# Shaping a minibinder against a cyanobacterial GST C-terminal domain

A protein surface that mixes oily side chains with charged ones sets a binder two tasks at once. It has to cover the nonpolar patches closely enough to exclude water, while leaving each charge either a partner or access to solvent. The site considered here, on a GST C-terminal domain-containing protein from Cyanobacteriota, is such a mixture: mostly helical, with aliphatic, aromatic and acidic residues side by side.

Target sequence: MEVKGGLFEILSKIKARPGLYIGRPSLSDLFIFLAGYKTARRELGIEPTVEEMRFYQEFHQFVEKKYNLHTSNAWAKIILLYCPDEKQGFERFFQLLEEFQQLGSQEIPADGIEDKEVIMSCVS

Starting minibinder, 81 residues: MSLEDMKKLFDKVFDESKSADEALKTLAKLAGNIPPESADFYFRMIGKAVFAFEDGMSLKEAKKVVSGELDIAIEVEKANN

This is the structural model for those sequences.
Amino acid sequence: MEVKGGLFEILSKIKARPGLYIGRPSLSDLFIFLAGYKTARRELGIEPTVEEMRFYQEFHQFVEKKYNLHTSNAWAKIILLYCPDEKQGFERFFQLLEEFQQLGSQEIPADGIEDKEVIMSCVS
Amino acid sequence: MSLEDMKKLFDKVFDESKSADEALKTLAKLAGNIPPESADFYFRMIGKAVFAFEDGMSLKEAKKVVSGELDIAIEVEKANN
Repeated sequence: MEVKGGLFEILSKIKARPGLYIGRPSLSDLFIFLAGYKTARRELGIEPTVEEMRFYQEFHQFVEKKYNLHTSNAWAKIILLYCPDEKQGFERFFQLLEEFQQLGSQEIPADGIEDKEVIMSCVS
Repeated sequence: MSLEDMKKLFDKVFDESKSADEALKTLAKLAGNIPPESADFYFRMIGKAVFAFEDGMSLKEAKKVVSGELDIAIEVEKANN
């Protein structure tokens, strides 16, 4: 059941009732769960949607930009650095996810804005 | 499913697999049979294995990591009951 559902469906369920899915609201536990979830779907040959692939490919850079950091640390560790505990990290993740998804839902044609990596070097 | 049963499942998969990729594939295939109430911990233990393998651990070393996490969880559950 859980393996065949989409990433954002399971995240929505975890946000609504973290005790049911991950025990308690903990960003570290959520991150570890997502690593296992992604790996299991990959091993079963379940292709990510465009939106899921965008999350996997871009969310780390989005978080780095939000905190003005360059690090090999995972986005979960970046978020937790600025939160007093795991519960607030969990809540902050979902705030950032909502922001990230709203940017992805905007119709931004690629033709006039060519390379995200060039833009990254200009901003830094 | 009980944490003891989950520990036996992970231990068996690690013992019987010949590579990290084989172990992860087996665990992924078994995920479809895991009850919903156990799924979050099951995927977290897969995540622990993934990070152990990314750190360069062998199957034997990853088994120790995951089995150790399950032992701790079992003891915590006993202490809370």

Each step makes one or two replacements in the working design, the best variant so far, and is ranked against it. All structures are predictions, and every binding outcome is computed from them rather than measured.

## Step 1: R44V

R44, on binder helix 3, lies against target D29, I32 and F33 and forms a salt bridge with D29. Replacing it with valine is predicted to weaken binding greatly.

The variant has no reliable placement on the target. Valine is short and uncharged, so it probably loses both the reach across I32 and F33 and the attraction to D29. R44 stays.

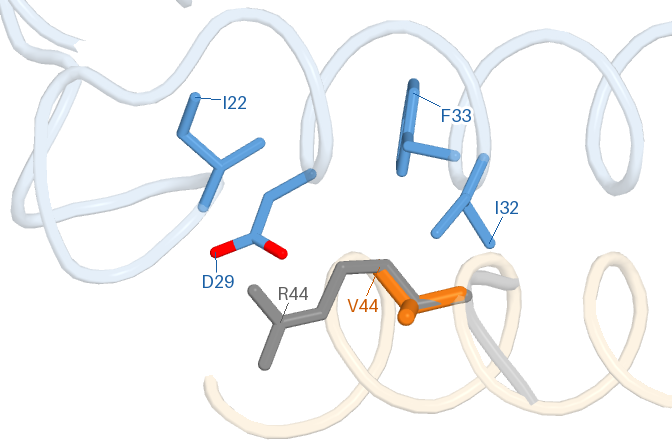
R44V laid onto the working design's pose, with the old side chain in gray, the new one in orange, and target I22, D29, I32 and F33 in blue. The close-ups each come from a single predicted structure, whose polar contacts are dashed; a bond that most other predictions lack is treated as absent in the text.

## Step 2: K25R and G47H

K25 on binder helix 2 grazes target E43, while G47 on helix 3 just brushes target I32, A35 and G36. With arginine and histidine in their places, computed binding goes down sharply.

No trustworthy complex emerges, and neither replacement is kept. Arginine preserves the charge, so the likelier culprit is a histidine ring where glycine has no side chain, although the pair cannot separate the two effects.

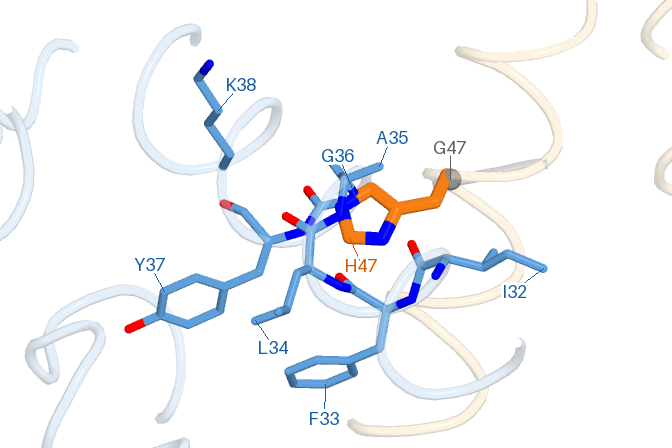
G47H overlaid on the working design's pose, beside target residues I32 through K38.

## Step 3: K25Y and A28K

Both replacements fall on binder helix 2, where K25 lightly touches target E43 and A28 rests against target A40 and L44. Predicted binding is much weaker.

The model cannot dock this variant with confidence. Lysine may force length and charge into a snug nonpolar contact, but the tyrosine could contribute too. The working design is unchanged.

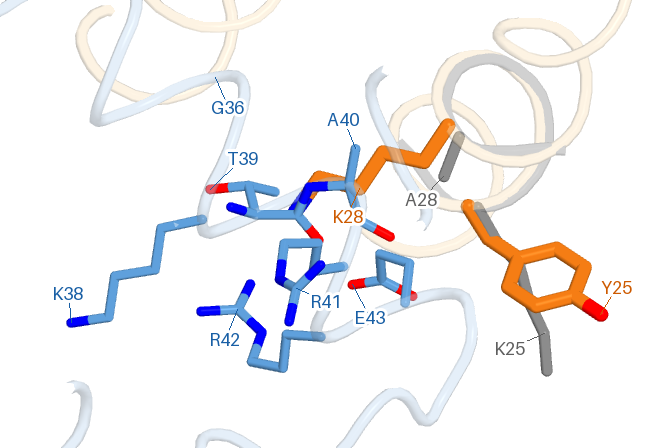
A28K and K25Y superimposed on the working design's pose, near target T39, A40 and E43.

## Step 4: A28W and G47S

Two small binder residues grow: A28, which meets target A40 and L44, and G47, which skims target I32, A35 and G36. Together the replacements are predicted to weaken binding severely.

The binder's position becomes uncertain. Added bulk at either site could hold the helices away from the target, and both replacements are dropped.

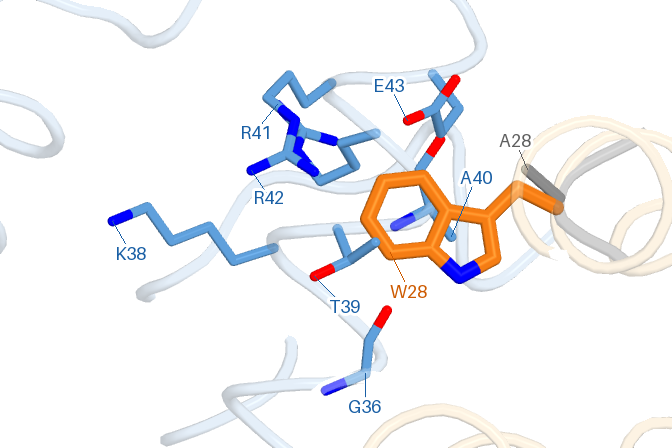
A28W laid onto the working design's pose, with target G36, T39, A40 and E43 among its neighbors.

## Step 5: N33K and R44K

N33 on binder helix 2 has no consistent contact with the target, whereas R44 touches target D29, I32 and F33. When both become lysine, computed binding is essentially unchanged.

Binder K33 finds no steady partner either, and K44 reproduces arginine's contacts, including the salt bridge to D29. Lysine seems able to do the same job here, but with no gain the starting sequence remains the working design.

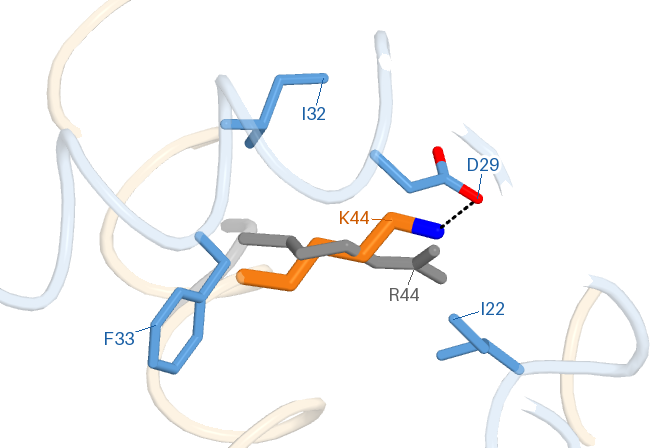
R44K beside target I22, D29, I32 and F33.

## Step 6: F51D

The ring of F51, on binder helix 3, covers target F31, I32 and A35. Aspartate in its place makes predicted binding far weaker.

No convincing bound arrangement is found. The replacement removes a broad nonpolar surface and offers an oily patch a carboxylate, which is probably costly to pull out of water. F51 is retained.

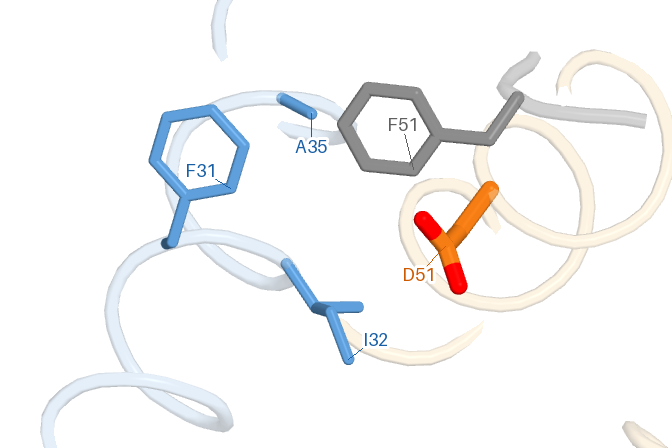
F51D with target F31, I32 and A35.

## Step 7: R44W

Binder R44, with its salt bridge to target D29 and its contacts with I32 and F33, now becomes tryptophan. Computed binding drops steeply.

The prediction does not settle on a dependable complex, and arginine stays. Size alone appears insufficient, since a rigid, neutral indole cannot supply a charged partner for D29.

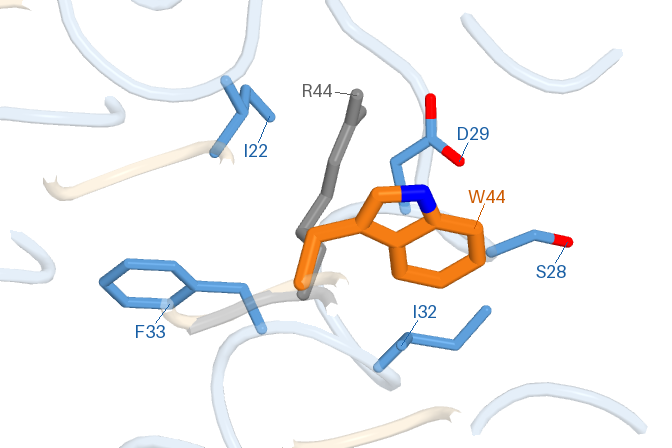
R44W overlaid on the working design's pose, among target I22, S28, D29, I32 and F33.

## Step 8: R44N

Asparagine takes the place of the same binder arginine, facing target D29, I32 and F33. The replacement is predicted to weaken binding by a wide margin.

Again the docking is unreliable, and the variant is set aside. Asparagine is polar but short and neutral. Taken with valine, tryptophan and lysine, it suggests that this position needs a long, flexible side chain with a positive tip.

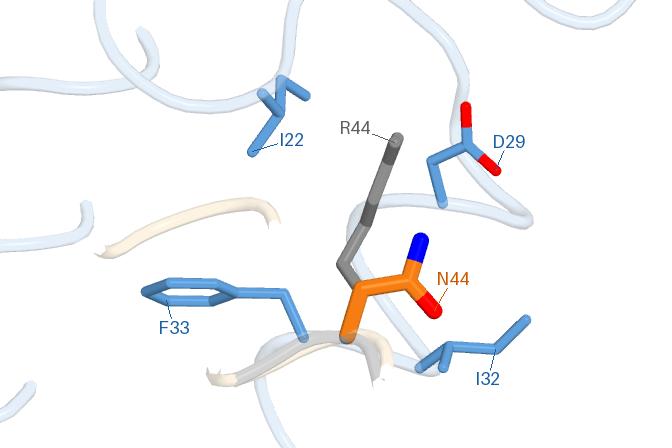
R44N placed on the working design's pose, next to target I22, D29, I32 and F33.

## Step 9: F43I

F43 on binder helix 3 sits among target V3, F33, G36, Y37 and A40. With isoleucine there, predicted binding is weaker.

Isoleucine keeps these neighbors except target A40, and the binder shifts. Binder I46 picks up target T39, but on helix 2, L24 loses target E43 and A28 loses target L44. Binder D21 also moves away from the like charge of E43. The smaller, branched side chain probably fills the space less well than a flat ring, so F43 stays.

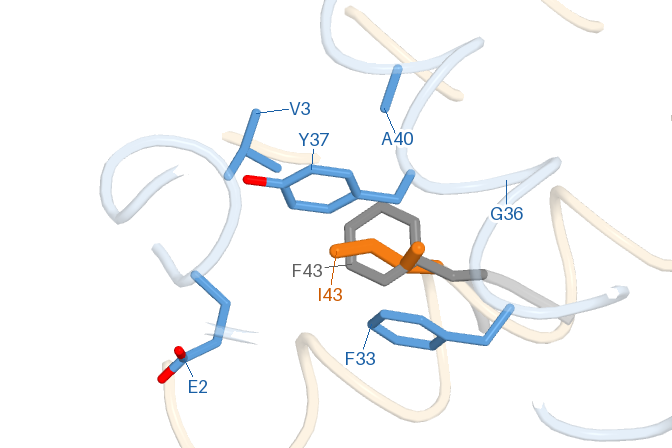
F43I surrounded by target E2, V3, F33, G36, Y37 and A40.

## Step 10: G32L

G32 on binder helix 2 makes only glancing contact with target M1. Leucine at this position is predicted to strengthen binding greatly.

The new side chain lies against target V3, K4 and L44, and its backbone forms a hydrogen bond with the backbone of M1. Elsewhere, binder F43 gains target I10, binder L24 loses target E43, and binder D21 is no longer close to that acid. Leucine likely helps by filling vacant nonpolar space between the target's N-terminal segment and L44. G32L joins the working design.

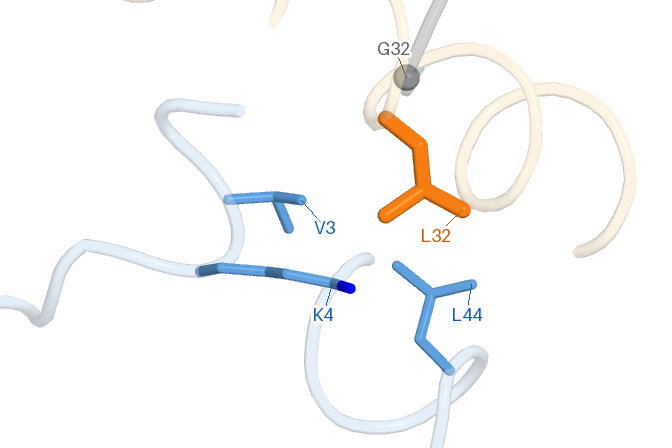
G32L with target V3, K4 and L44.

## Step 11: F43S

Binder F43 now contacts target V3, I10, F33, G36, Y37 and A40. Changing it to serine sends computed binding far down.

The variant cannot be placed with any certainty. A small hydroxyl side chain presumably leaves this hydrophobic hollow empty, which fits the milder loss with isoleucine, a partial filler. Phenylalanine is kept.

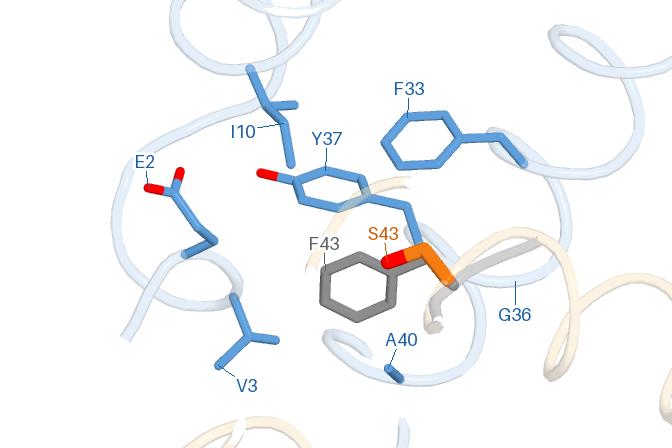
F43S laid onto the working design's pose, amid target V3, I10, F33, G36, Y37 and A40.

## Step 12: I46R

I46, on binder helix 3, rests on target G36. Predicted binding is much weaker with arginine in its place.

There is no credible complex to inspect. Contact with a glycine means close approach to the target's backbone, which may leave little room or water for a long, charged side chain. I46 stays.

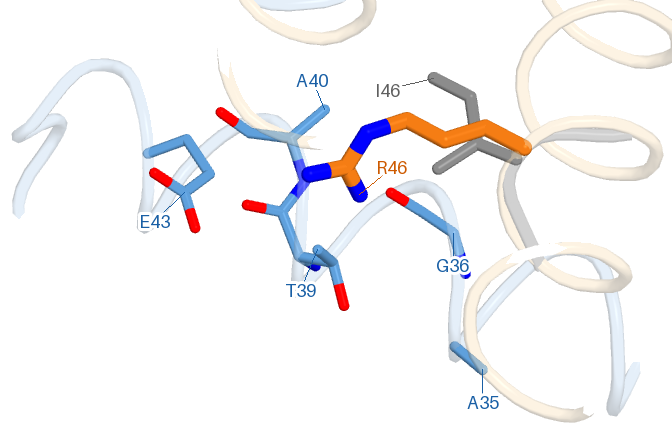
I46R superimposed on the working design's pose, near target A35, G36, T39, A40 and E43.

## Step 13: L32F and E77R

Binder L32 touches target V3, K4 and L44 and shares a backbone hydrogen bond with M1, while E77 on binder helix 4 grazes target Y21. Replacing them with phenylalanine and arginine is predicted to weaken binding sharply.

F32 contacts M1, V3, K4 and L44 but lacks the hydrogen bond, and R77 has no stable partner on the target. These modest differences do not readily explain so large a loss, and neither replacement can be singled out. Both are discarded.

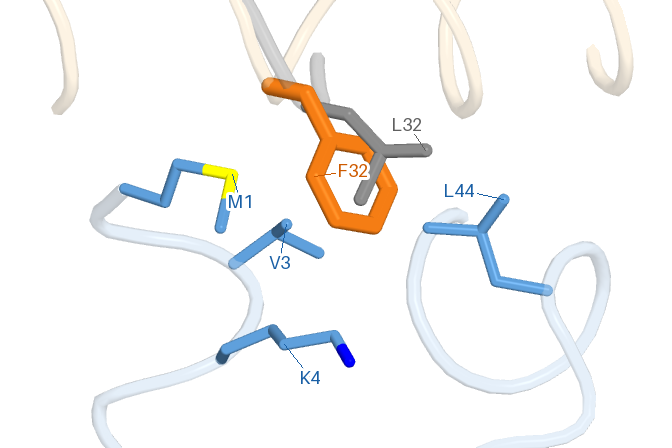
L32F beside target M1, V3, K4 and L44.

## Step 14: A39L and D40A

On binder helix 3, A39 touches target E2, and D40 now lies against target I14 and F33. With leucine and alanine at these positions, computed binding goes up.

L39 spans target M1, E2 and V3, while the binder's new A40 meets target M1, Y21 and F33. Binder F43 trades target I10 for M1, binder L32 loses target K4, and binder F41 loses target Y21. The gain could come from leucine's larger surface, from removing an acid from nonpolar surroundings, or from both. The pair enters the working design alongside G32L.

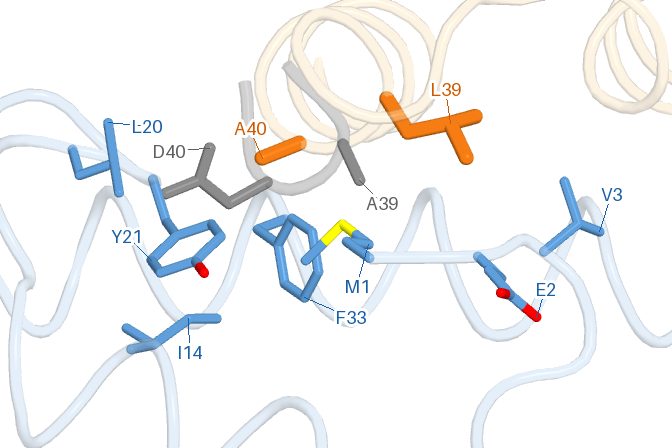
A39L and D40A with target M1, E2, V3, I14, L20, Y21 and F33.

## Step 15: G47Q

Binder G47, in faint contact with target I32, A35 and G36, becomes glutamine. This single replacement makes predicted binding far weaker.

No well-supported docking results, and glycine stays. The helices probably pass too closely here to admit glutamine. Such crowding would also fit the paired steps containing histidine and serine at this position.

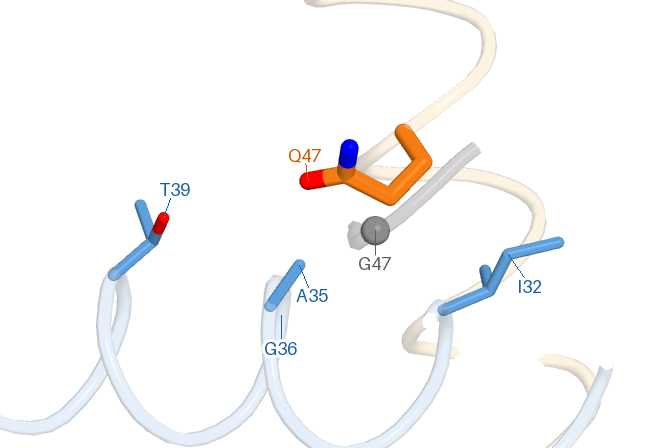
G47Q facing target I32, A35, G36 and T39.

## Step 16: A31W

A31 on binder helix 2 only just reaches target V3. Computed binding falls a long way when it becomes tryptophan.

W31 does contact target V3 and L44, but binder L32 loses those same partners, and binder L39 loses target E2. The indole appears to displace a well-fitted neighbor, so its new contacts come at a net cost. A31 is retained.

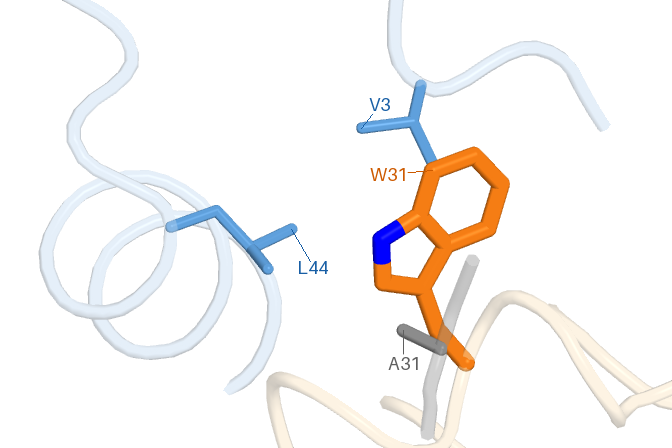
A31W next to target V3 and L44.

## Step 17: A28R

In the working design, binder A28 sits against target A40 and E43. Arginine here is predicted to weaken binding greatly.

Although E43 offers an opposite charge, the model finds no secure position for the binder. Lysine, tryptophan and now arginine at this site all occur in much poorer variants, suggesting a shortage of room, though only arginine is tested alone. Alanine stays.

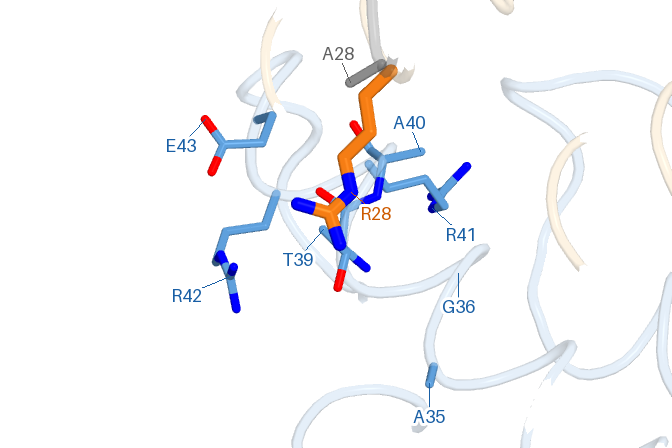
A28R overlaid on the working design's pose, by target T39, A40, R42 and E43.

## Step 18: L32K

Binder L32, currently lying against target V3 and L44, is replaced by lysine. Predicted binding is weaker.

K32 makes no lasting contact with the target, and binder K25 loses its contact with target E43. The charged tip probably prefers water to this nonpolar patch, leaving it uncovered. Leucine remains in the working design.

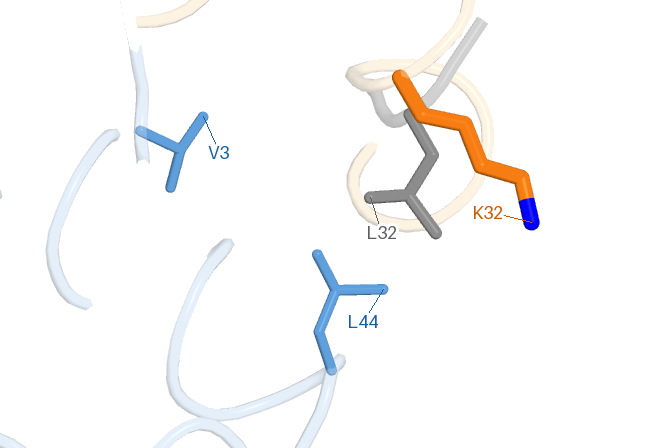
L32K with target V3 and L44.

## Step 19: R44K

Binder R44 still touches target D29, I32 and F33, but in this working design it lacks the salt bridge. Replacing it with lysine is predicted to strengthen binding.

K44 keeps those neighbors, restores the salt bridge to D29 and donates a hydrogen bond to the backbone of target I22. Binder A40 gains target I14 and binder F41 gains target I22, while binder L39 and F43 lose target M1. Lysine's compact tip may fit better between the acid and the backbone. The same replacement brings no gain alongside N33K in step 5, so its value seems to depend on the surrounding sequence. This time it is kept.

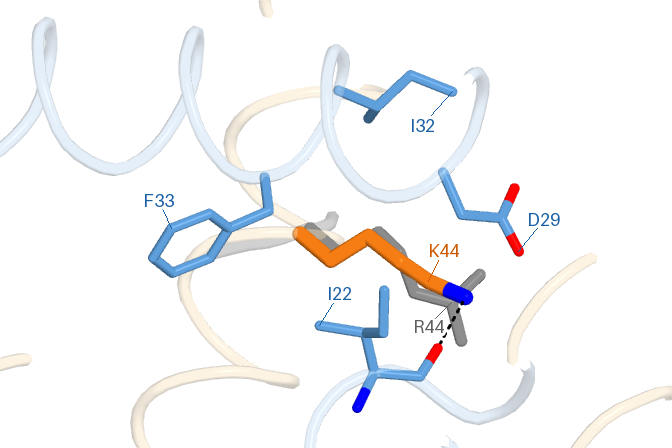
R44K among target I22, D29, I32 and F33.

## The best design: G32L, A39L, D40A and R44K

The top-ranked variant carries these four replacements. Its interface is modelled with confidence, and its predicted binding is far stronger than that of the start.

Final sequence: MSLEDMKKLFDKVFDESKSADEALKTLAKLALNIPPESLAFYFKMIGKAVFAFEDGMSLKEAKKVVSGELDIAIEVEKANN

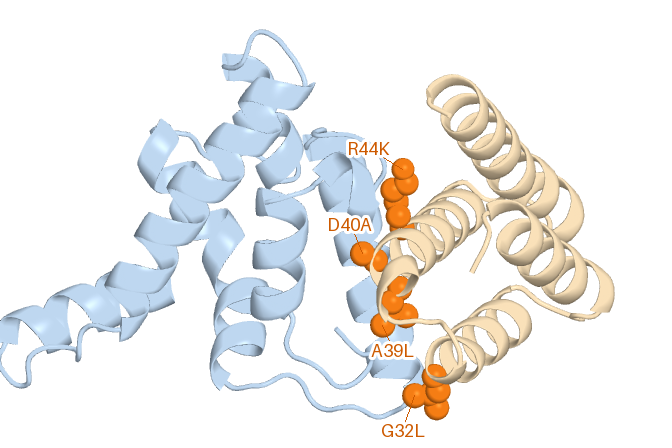
The whole final complex, with the target in pale blue, the binder in pale orange, and side chains that differ from the start as orange spheres.

## What this target wants from a binder

The predictions favor a largely nonpolar face on binder helix 3. F43 supplies an aromatic ring among target V3, F33, G36, Y37 and A40, and F51 covers target F31, I32 and A35. Between them, binder I46 rests on target G36, supported by binder K48 on target I32 and binder V50 on target T39. Binder L39 and A40 are favored as a pair, next to a backbone hydrogen bond between binder F41 and target Y21.

At binder position 44, the predictions favor a flexible, positive side chain facing target D29, with lysine best in the final setting. On helix 2, they favor leucine at position 32 to cover target V3 and L44.

Small residues matter too, and the preferred binder keeps A28, A31 and G47. The computed outcomes argue against bulk at those positions, against shrinking F43, against charge at binder positions 32, 46 and 51, and against a neutral residue at 44.